# Side-chain swaps in a minibinder against a Brevundimonas endonuclease domain-containing protein

The target is an endonuclease domain-containing protein from Brevundimonas.

Target sequence: MSLPEVLLWGCLRRGGLQGLKFRRQHAIGSYILDFYCASARLAVEVDGEFHGDADQARHDLVRTHWLSEQGIQVLRIAARDVLDEKTRPDVLDAIVHAAAPSTPPGSPSPTNGGG

Starting binder: MKEKKEEKELIKIAKKELKKQRENKKKQLKSFLKSKGLTKNLDKKVDKLLEKMKKEKEKKAKGKKKNPILFLYYLLGMPHISYFRKVKKEIEKQ

Backbone model:
């Protein structure tokens, strides 16, 4: 694993990010996902750096679409945002809120517990 | 001819994923704003933020319009959390 992947896994392992259960190197179809949370159907992938290559963009689009048809959202993050201590919390916030459950129709609002 | 047909299909796929990504971004931003106690006019506020960021990204993508696959790939925002960080900054200004 790369350094940014090691750092991110340190935050995600053992439910360390708000109890979300992530697996590393999760195989699905012909793809391997860096980090996958099954309850949220969310894949988190570090730095697929893009160099303006149309063939790479084509492959990424096909992969993203296939995963989307399986109900899997892919959140891609830049390695530099994981490596930088000042931006790493923003990465974690983005993951938490991407993993947040949708409110079903007709569900009551959470009660305000006061204060 | 085969390449042109495949390109049209990829463009269709990319547009479908852009729509799906907008819904995912809306869900994510609503969750974030709720966590900050901001629930008033939430759908309208999130829609306005997403539209603003779409326009900013389209401006930056002007040079990529010659290659429709690269243009659409750039609009999908890969790899990015920058829109989320911009929203956090806007909220903190208020």
């Amino acid at each position: 694993m790369s350094l940014p992947e090691v750092l991110l896994w340190g935050c995600l392992r053992r439910g360390g990010l708000q109890g979300l259960k992530f697996r590393r190197q999760h195989a699905i179809g012909s793809y391997i996902l860096d980090f996958y949370c099954a309850s949220a159907r969310l894949a988190v992938e570090v730095d697929g750096e893009f160099h303006g290559d149309a063939d790479q963009a084509r492959h990424d689009l096909v992969r993203t679409h296939w995963l989307s048809e399986q109900g899997i959202q892919v959140l891609r993050i830049a390695a530099r945002d994981v490596l930088d201590e000042k931006t790493r919390p923003d990465v974690l916030d983005a993951i938490v809120h991407a993993a947040a459950p949708s409110t079903p129709p007709g569900s009551p609002s959470p009660t305000n517990g006061g204060g | 001819m085969k390449e042109k047909k495949e390109e049209k299909e990829l463009i269709k796929i990319a547009k479908k994923e852009l729509k799906k990504q907008r819904e995912n971004k809306k869900k994510q931003l609503k969750s974030f704003l709720k966590s900050k106690g901001l629930t008033k006019n939430l759908d309208k506020k999130v829609d306005k933020l997403l539209e603003k960021m779409k326009k900013e990204k389209e401006k930056k993508a002007k040079g990529k319009k010659k290659n429709p696959i690269l243009f659409l790939y750039y609009l999908l925002g890969m790899p990015h959390i920058s829109y989320f960080r911009k929203v956090k900054k806007e909220i903190e200004k208020q």

All structures and binding outcomes here are computational estimates, and none has been measured.

## K to R at position 16, E to H at position 17

In the binder's first helix, K16 and E17 lie against target H65, and E17 hydrogen-bonds to H65 and S68. The double swap scores far below the starting design. R16 only grazes H65, while H17 bonds to H65 but not S68. Hydrogen bonds from binder Q28 and S31 also disappear, suggesting a disturbance along the helix.

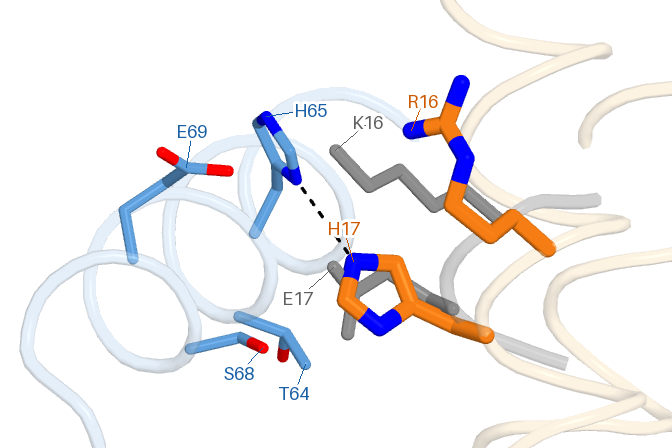
E to H at position 17 and K to R at position 16 near target H65 and S68, with old side chains gray, new ones orange and target residues blue. Throughout, dashed lines are the polar contacts of just the one model drawn; only those that persist from model to model count as bonds in the text.

## A to K at position 14, M to A at position 78, R to Q at position 85

Binder A14 touches target L61, M78 rests on target R76, and R85, in the fourth helix, forms a salt bridge with target D81. This step is predicted to be severely damaging. No reliable pose emerges, so crowding at 14, lost packing at 78 and lost charge at 85 remain only possible causes.

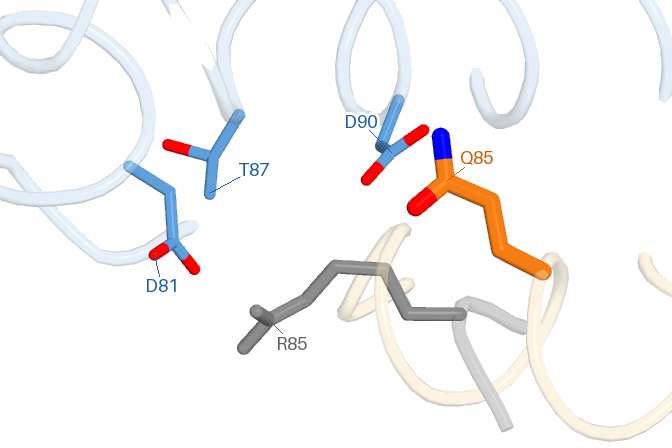
R to Q at position 85, laid onto the earlier pose, near target D81, T87 and D90.

## E to L at position 17, K to E at position 27, F to L at position 84

Binder E17 bonds to target H65 and S68, K27 skims A100 and S102, and F84 covers D93, A94 and H97. These swaps are expected to reduce affinity sharply. The pose shifts: L17 meets target T64 and H65 without hydrogen bonds, E27 has no stable partner, and L84 hardly reaches the surface, perhaps being too small to replace the ring.

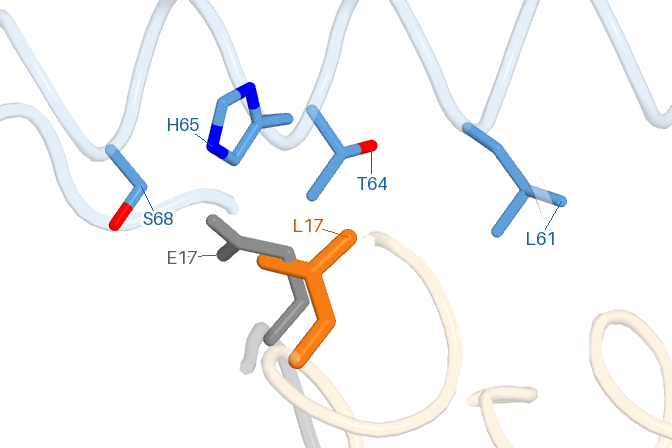
E to L at position 17 beside target L61, T64, H65 and S68.

## E to K at position 23, Q to E at position 28

Binder E23 has no lasting contact, whereas Q28 bonds to the target's A94 backbone and lies against H97 and A98. The variant scores well below the start. K23 remains free, and E28 merely brushes target Q73. A charged carboxylate cannot donate glutamine's hydrogen bond and probably suits this alanine-rich patch poorly.

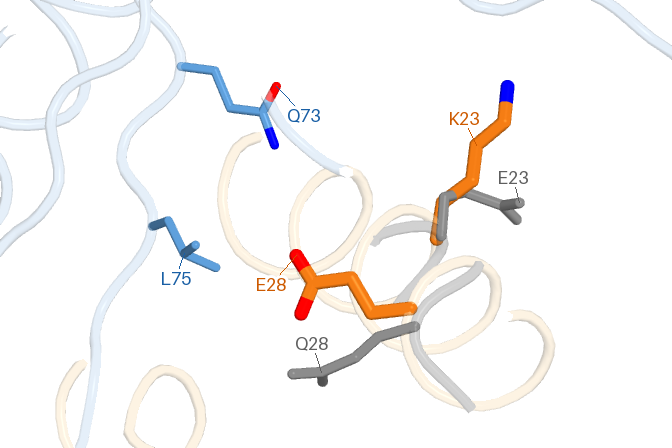
Q to E at position 28 and E to K at position 23, with the old binder laid onto the new pose, and target Q73 and L75.

## Q to I at position 28, F to Y at position 32, I to L at position 69

Binder Q28 and F32 both contact target H97, while I69, in the third helix, skims A54, A57 and R58. The combination is predicted to be advantageous and becomes the best design so far. I28 sits against target H97 and A98, Y32 stays on H97, and L69 makes no stable contact. Binder K27 gains a bond to the A98 backbone, though Y73 loses its bond to target D60. Isoleucine's nonpolar packing may repay glutamine's lost hydrogen bond, but no swap is tested alone.

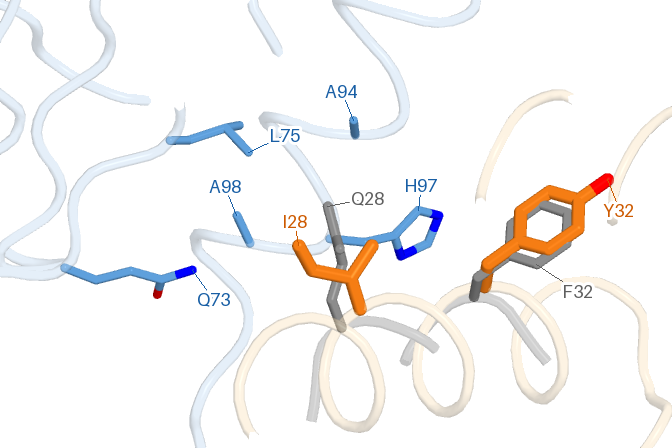
Q to I at position 28 and F to Y at position 32 near target A94, H97 and A98.

## K to I at position 20, S to A at position 31, H to F at position 80

Binder K20 grazes target S68, S31 hydrogen-bonds to H97, and H80, in a loop, bonds to the R76 backbone. This step scores below the best design so far. I20 remains marginal, A31 touches H97 without bonding, and F80 loses hold of R76. Removing two polar links plausibly explains the decline.

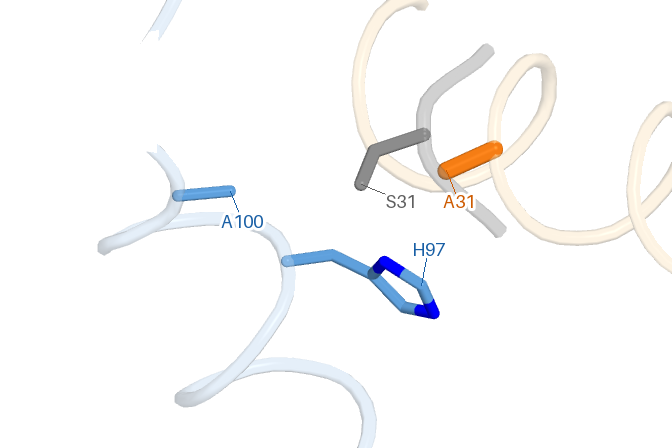
S to A at position 31 near target H97 and A100.

## G to I at position 77, R to N at position 85

Binder G77 lies just within reach of target F50, and R85 now bridges both D81 and D90. The pair is expected to reduce affinity. I77 adds packing against target F50 and R76, but short, neutral N85 forms neither salt bridge, a loss that probably outweighs the gain.

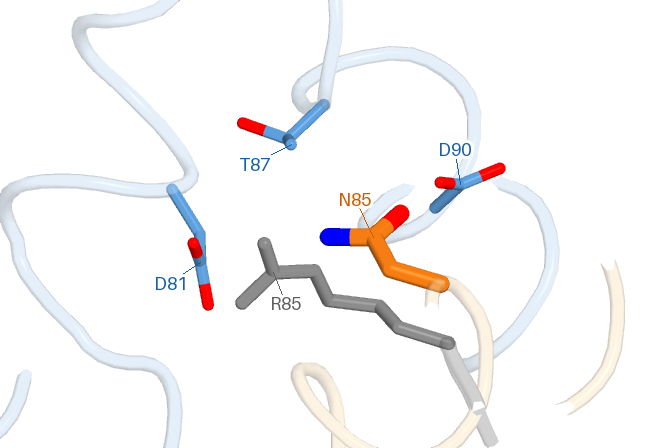
R to N at position 85 beside target D81, T87 and D90.

## N to G at position 24, S to T at position 35

In the binder's first helix, N24 rests on target Q73 and S35 skims H97. The swaps are predicted to be tolerated, scoring about level, and are not carried forward. G24 and T35 touch those partners only lightly, suggesting that packing on Q73 contributes little.

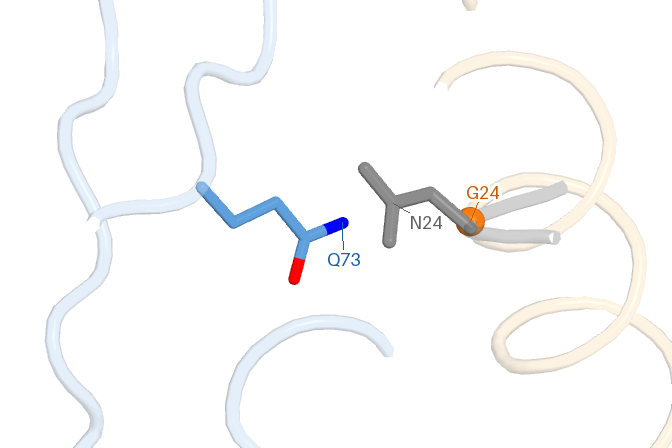
N to G at position 24 near target Q73.

## Y to N at position 32, Y to I at position 74, H to Y at position 80

Binder Y32, Y74 and H80 contact target H97, F50 and R76, respectively. The result falls far below the best design so far, with no dependable pose. Removing two aromatic rings may cost packing, but contacts cannot confirm this.

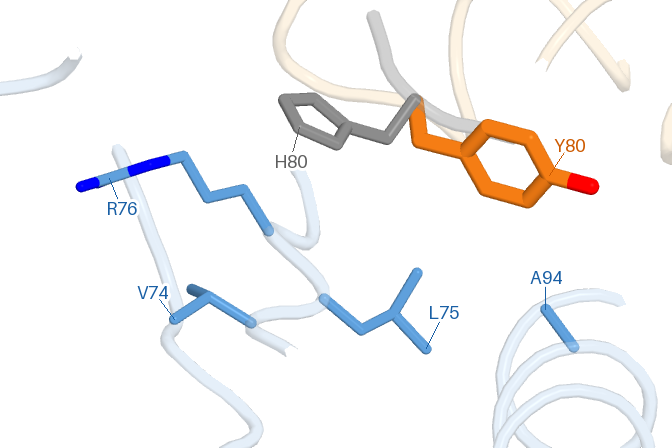
H to Y at position 80 near target V74, L75, R76 and A94.

## N to S at position 24, K to S at position 27, K to Y at position 30

Binder N24 touches target Q73, K27 bonds to the A98 and A100 backbone, and K30 has no regular partner. A large reduction in affinity is expected. S24 gains a hydrogen bond to Q73, but neither S27 nor Y30 engages the target. Serine probably lacks the reach that lets lysine meet the end of the target's helix.

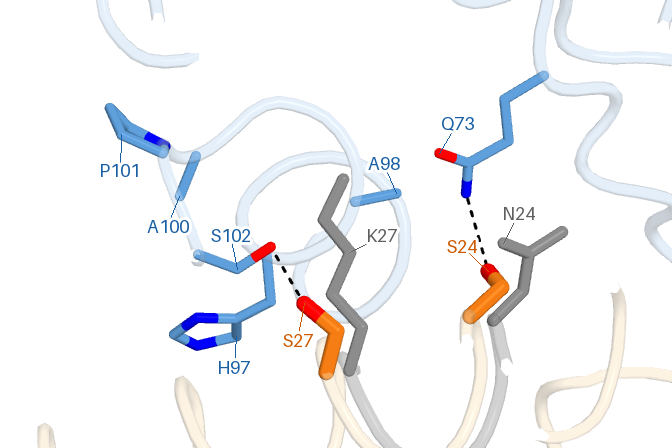
K to S at position 27 and N to S at position 24 near target Q73, A98 and A100.

## E to K at position 17, K to Y at position 27, S to N at position 31

Binder E17, K27 and S31 hydrogen-bond to target H65, the A98 and A100 backbone, and H97, respectively. Replacing them is predicted to be highly damaging. The model finds no trustworthy pose, possibly because three polar links along one helix change together.

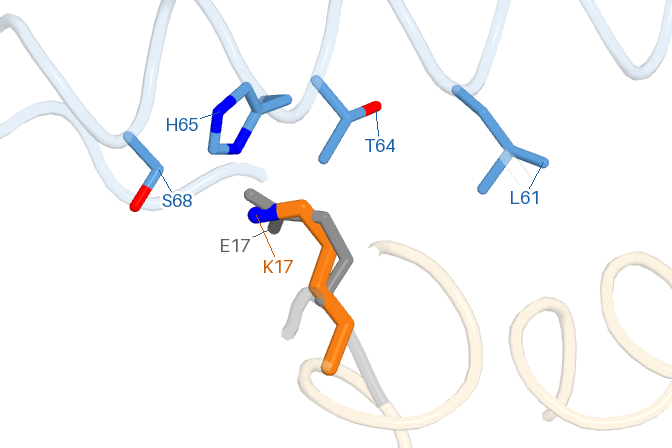
E to K at position 17 near target L61, T64, H65 and S68.

## N to R at position 24, Y to F at position 32

Binder N24 lies on target Q73, and Y32 on H97. This variant scores far below the best design so far. Both new residues keep those partners, although binder F84 loses H97. The contacts do not explain so large a drop.

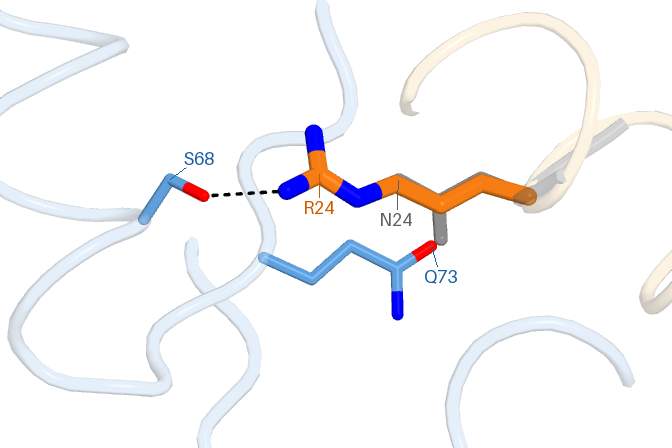
N to R at position 24 near target S68 and Q73.

## E to I at position 9, I to V at position 91

Neither binder E9, in the first helix, nor I91, in the fourth, consistently touches the target. The swaps are expected to enhance affinity, and this becomes the best design so far. I9 and V91 also lack steady contacts, so any benefit is presumably indirect, perhaps through the binder's own fold.

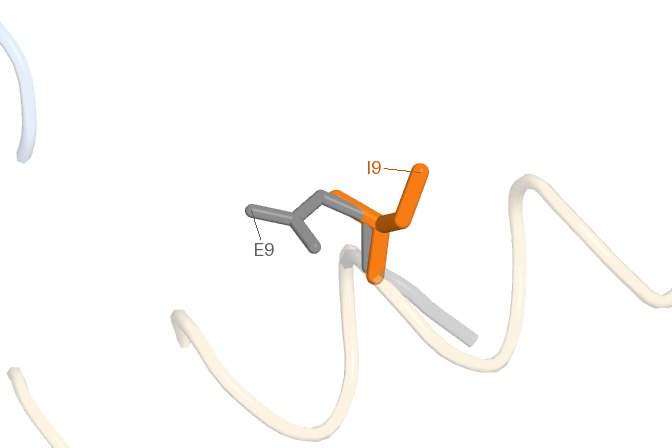
E to I at position 9, with no target residue close enough to draw.

## I to L at position 28, R to E at position 85, K to L at position 88

Binder I28 sits against target H97 and A98, while R85 and K88 form salt bridges with D81, D90 and D93 between them. The step is predicted to be very damaging and yields no reliable pose. Removing both positive charges and facing the aspartates with a negative one is a likely cause, though L28 may contribute.

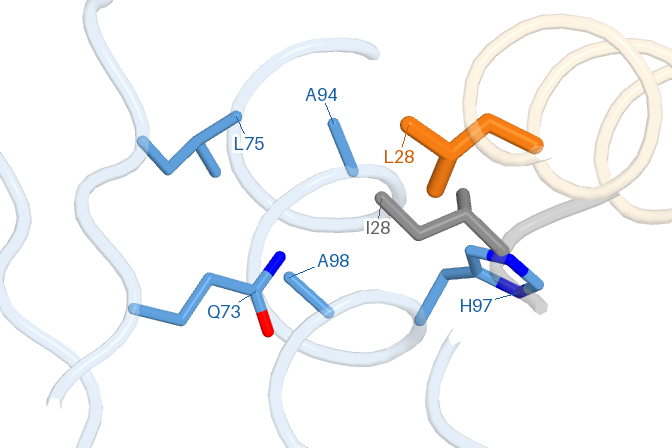
I to L at position 28 near target A94, H97 and A98.

## S to P at position 82, Y to F at position 83

Binder S82 and Y83, early in the fourth helix, have no stable target contacts. Changing them is expected to reduce affinity greatly. P82 grazes target D81, F83 stays free, and neighboring F84 loses target H97. Proline might distort the helix, but the contacts reveal little.

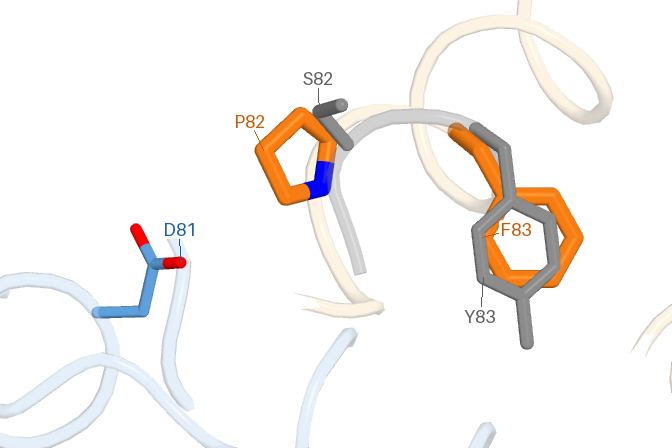
S to P at position 82 and Y to F at position 83 near target D81.

## I to F at position 28, L to Q at position 70

Binder I28 contacts target H97 and A98, and L70 skims A54. The pair scores far below the best design so far. F28 lies on target A94 and H97, and Q70 on A54, but binder F84 loses A94 and R85 its bridge to D81. The larger ring may crowd the fourth helix.

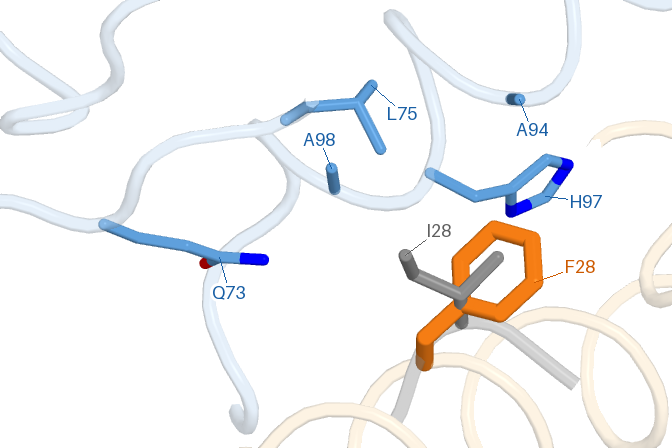
I to F at position 28 near target A94, H97 and A98.

## I to E at position 28, H to D at position 80, F to A at position 84

Binder I28 and F84 share target H97, and H80 rests on R76. These swaps are predicted to be strongly damaging. The pose moves, E28 scarcely touches the target, D80 loses R76, and A84 retains only D93. Stripping nonpolar packing from around H97 probably loosens the interface.

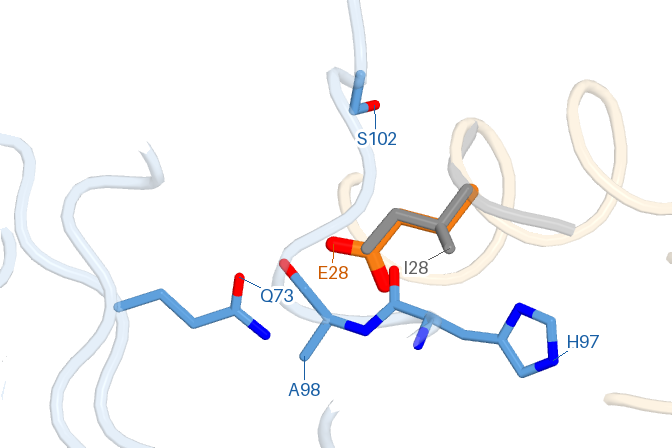
I to E at position 28, with the old binder laid onto the new pose, near target Q73, H97 and A98.

## What the target wants from a binder

The best design overall scores above the start and has a confidently predicted interface. It carries E to I at position 9, Q to I at 28, F to Y at 32, I to L at 69 and I to V at 91.

Final binder: MKEKKEEKILIKIAKKELKKQRENKKKILKSYLKSKGLTKNLDKKVDKLLEKMKKEKEKKAKGKKKNPLLFLYYLLGMPHISYFRKVKKEVEKQ

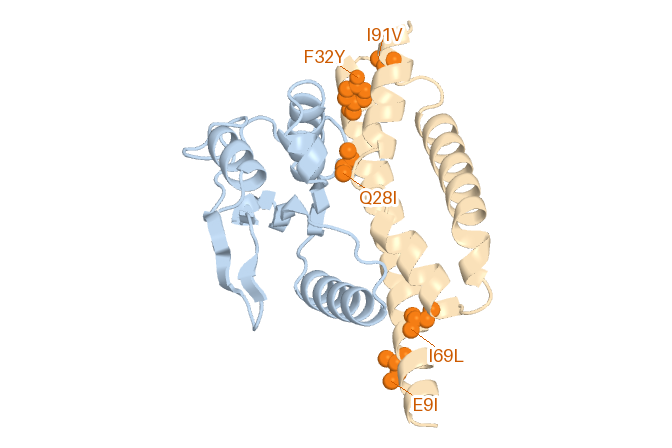
The final complex, with the target pale blue, the binder pale orange and side chains that differ from the start as orange spheres.

Because the swaps come in groups, preferences at single positions are inferences. Around target A94, H97 and A98, the predictions favor nonpolar packing from binder I28, I81 and F84 and an aromatic ring at 32, with hydrogen bonds from S31 and the long K27. They favor positive side chains at 85 and 88 opposite target D81, D90 and D93. Binder E17 supplies a hydrogen bond to target H65, H80 rests on R76, and L10, I13, A14 and Y73 cover the helix bearing R58 and L61.

The predictions argue against an acidic or bulky aromatic residue at 28, a smaller one at 84, loss of positive charge at 85, and replacing E17, K27 or H80. Extra contacts do not guarantee a better design, and positions away from the interface can matter in either direction.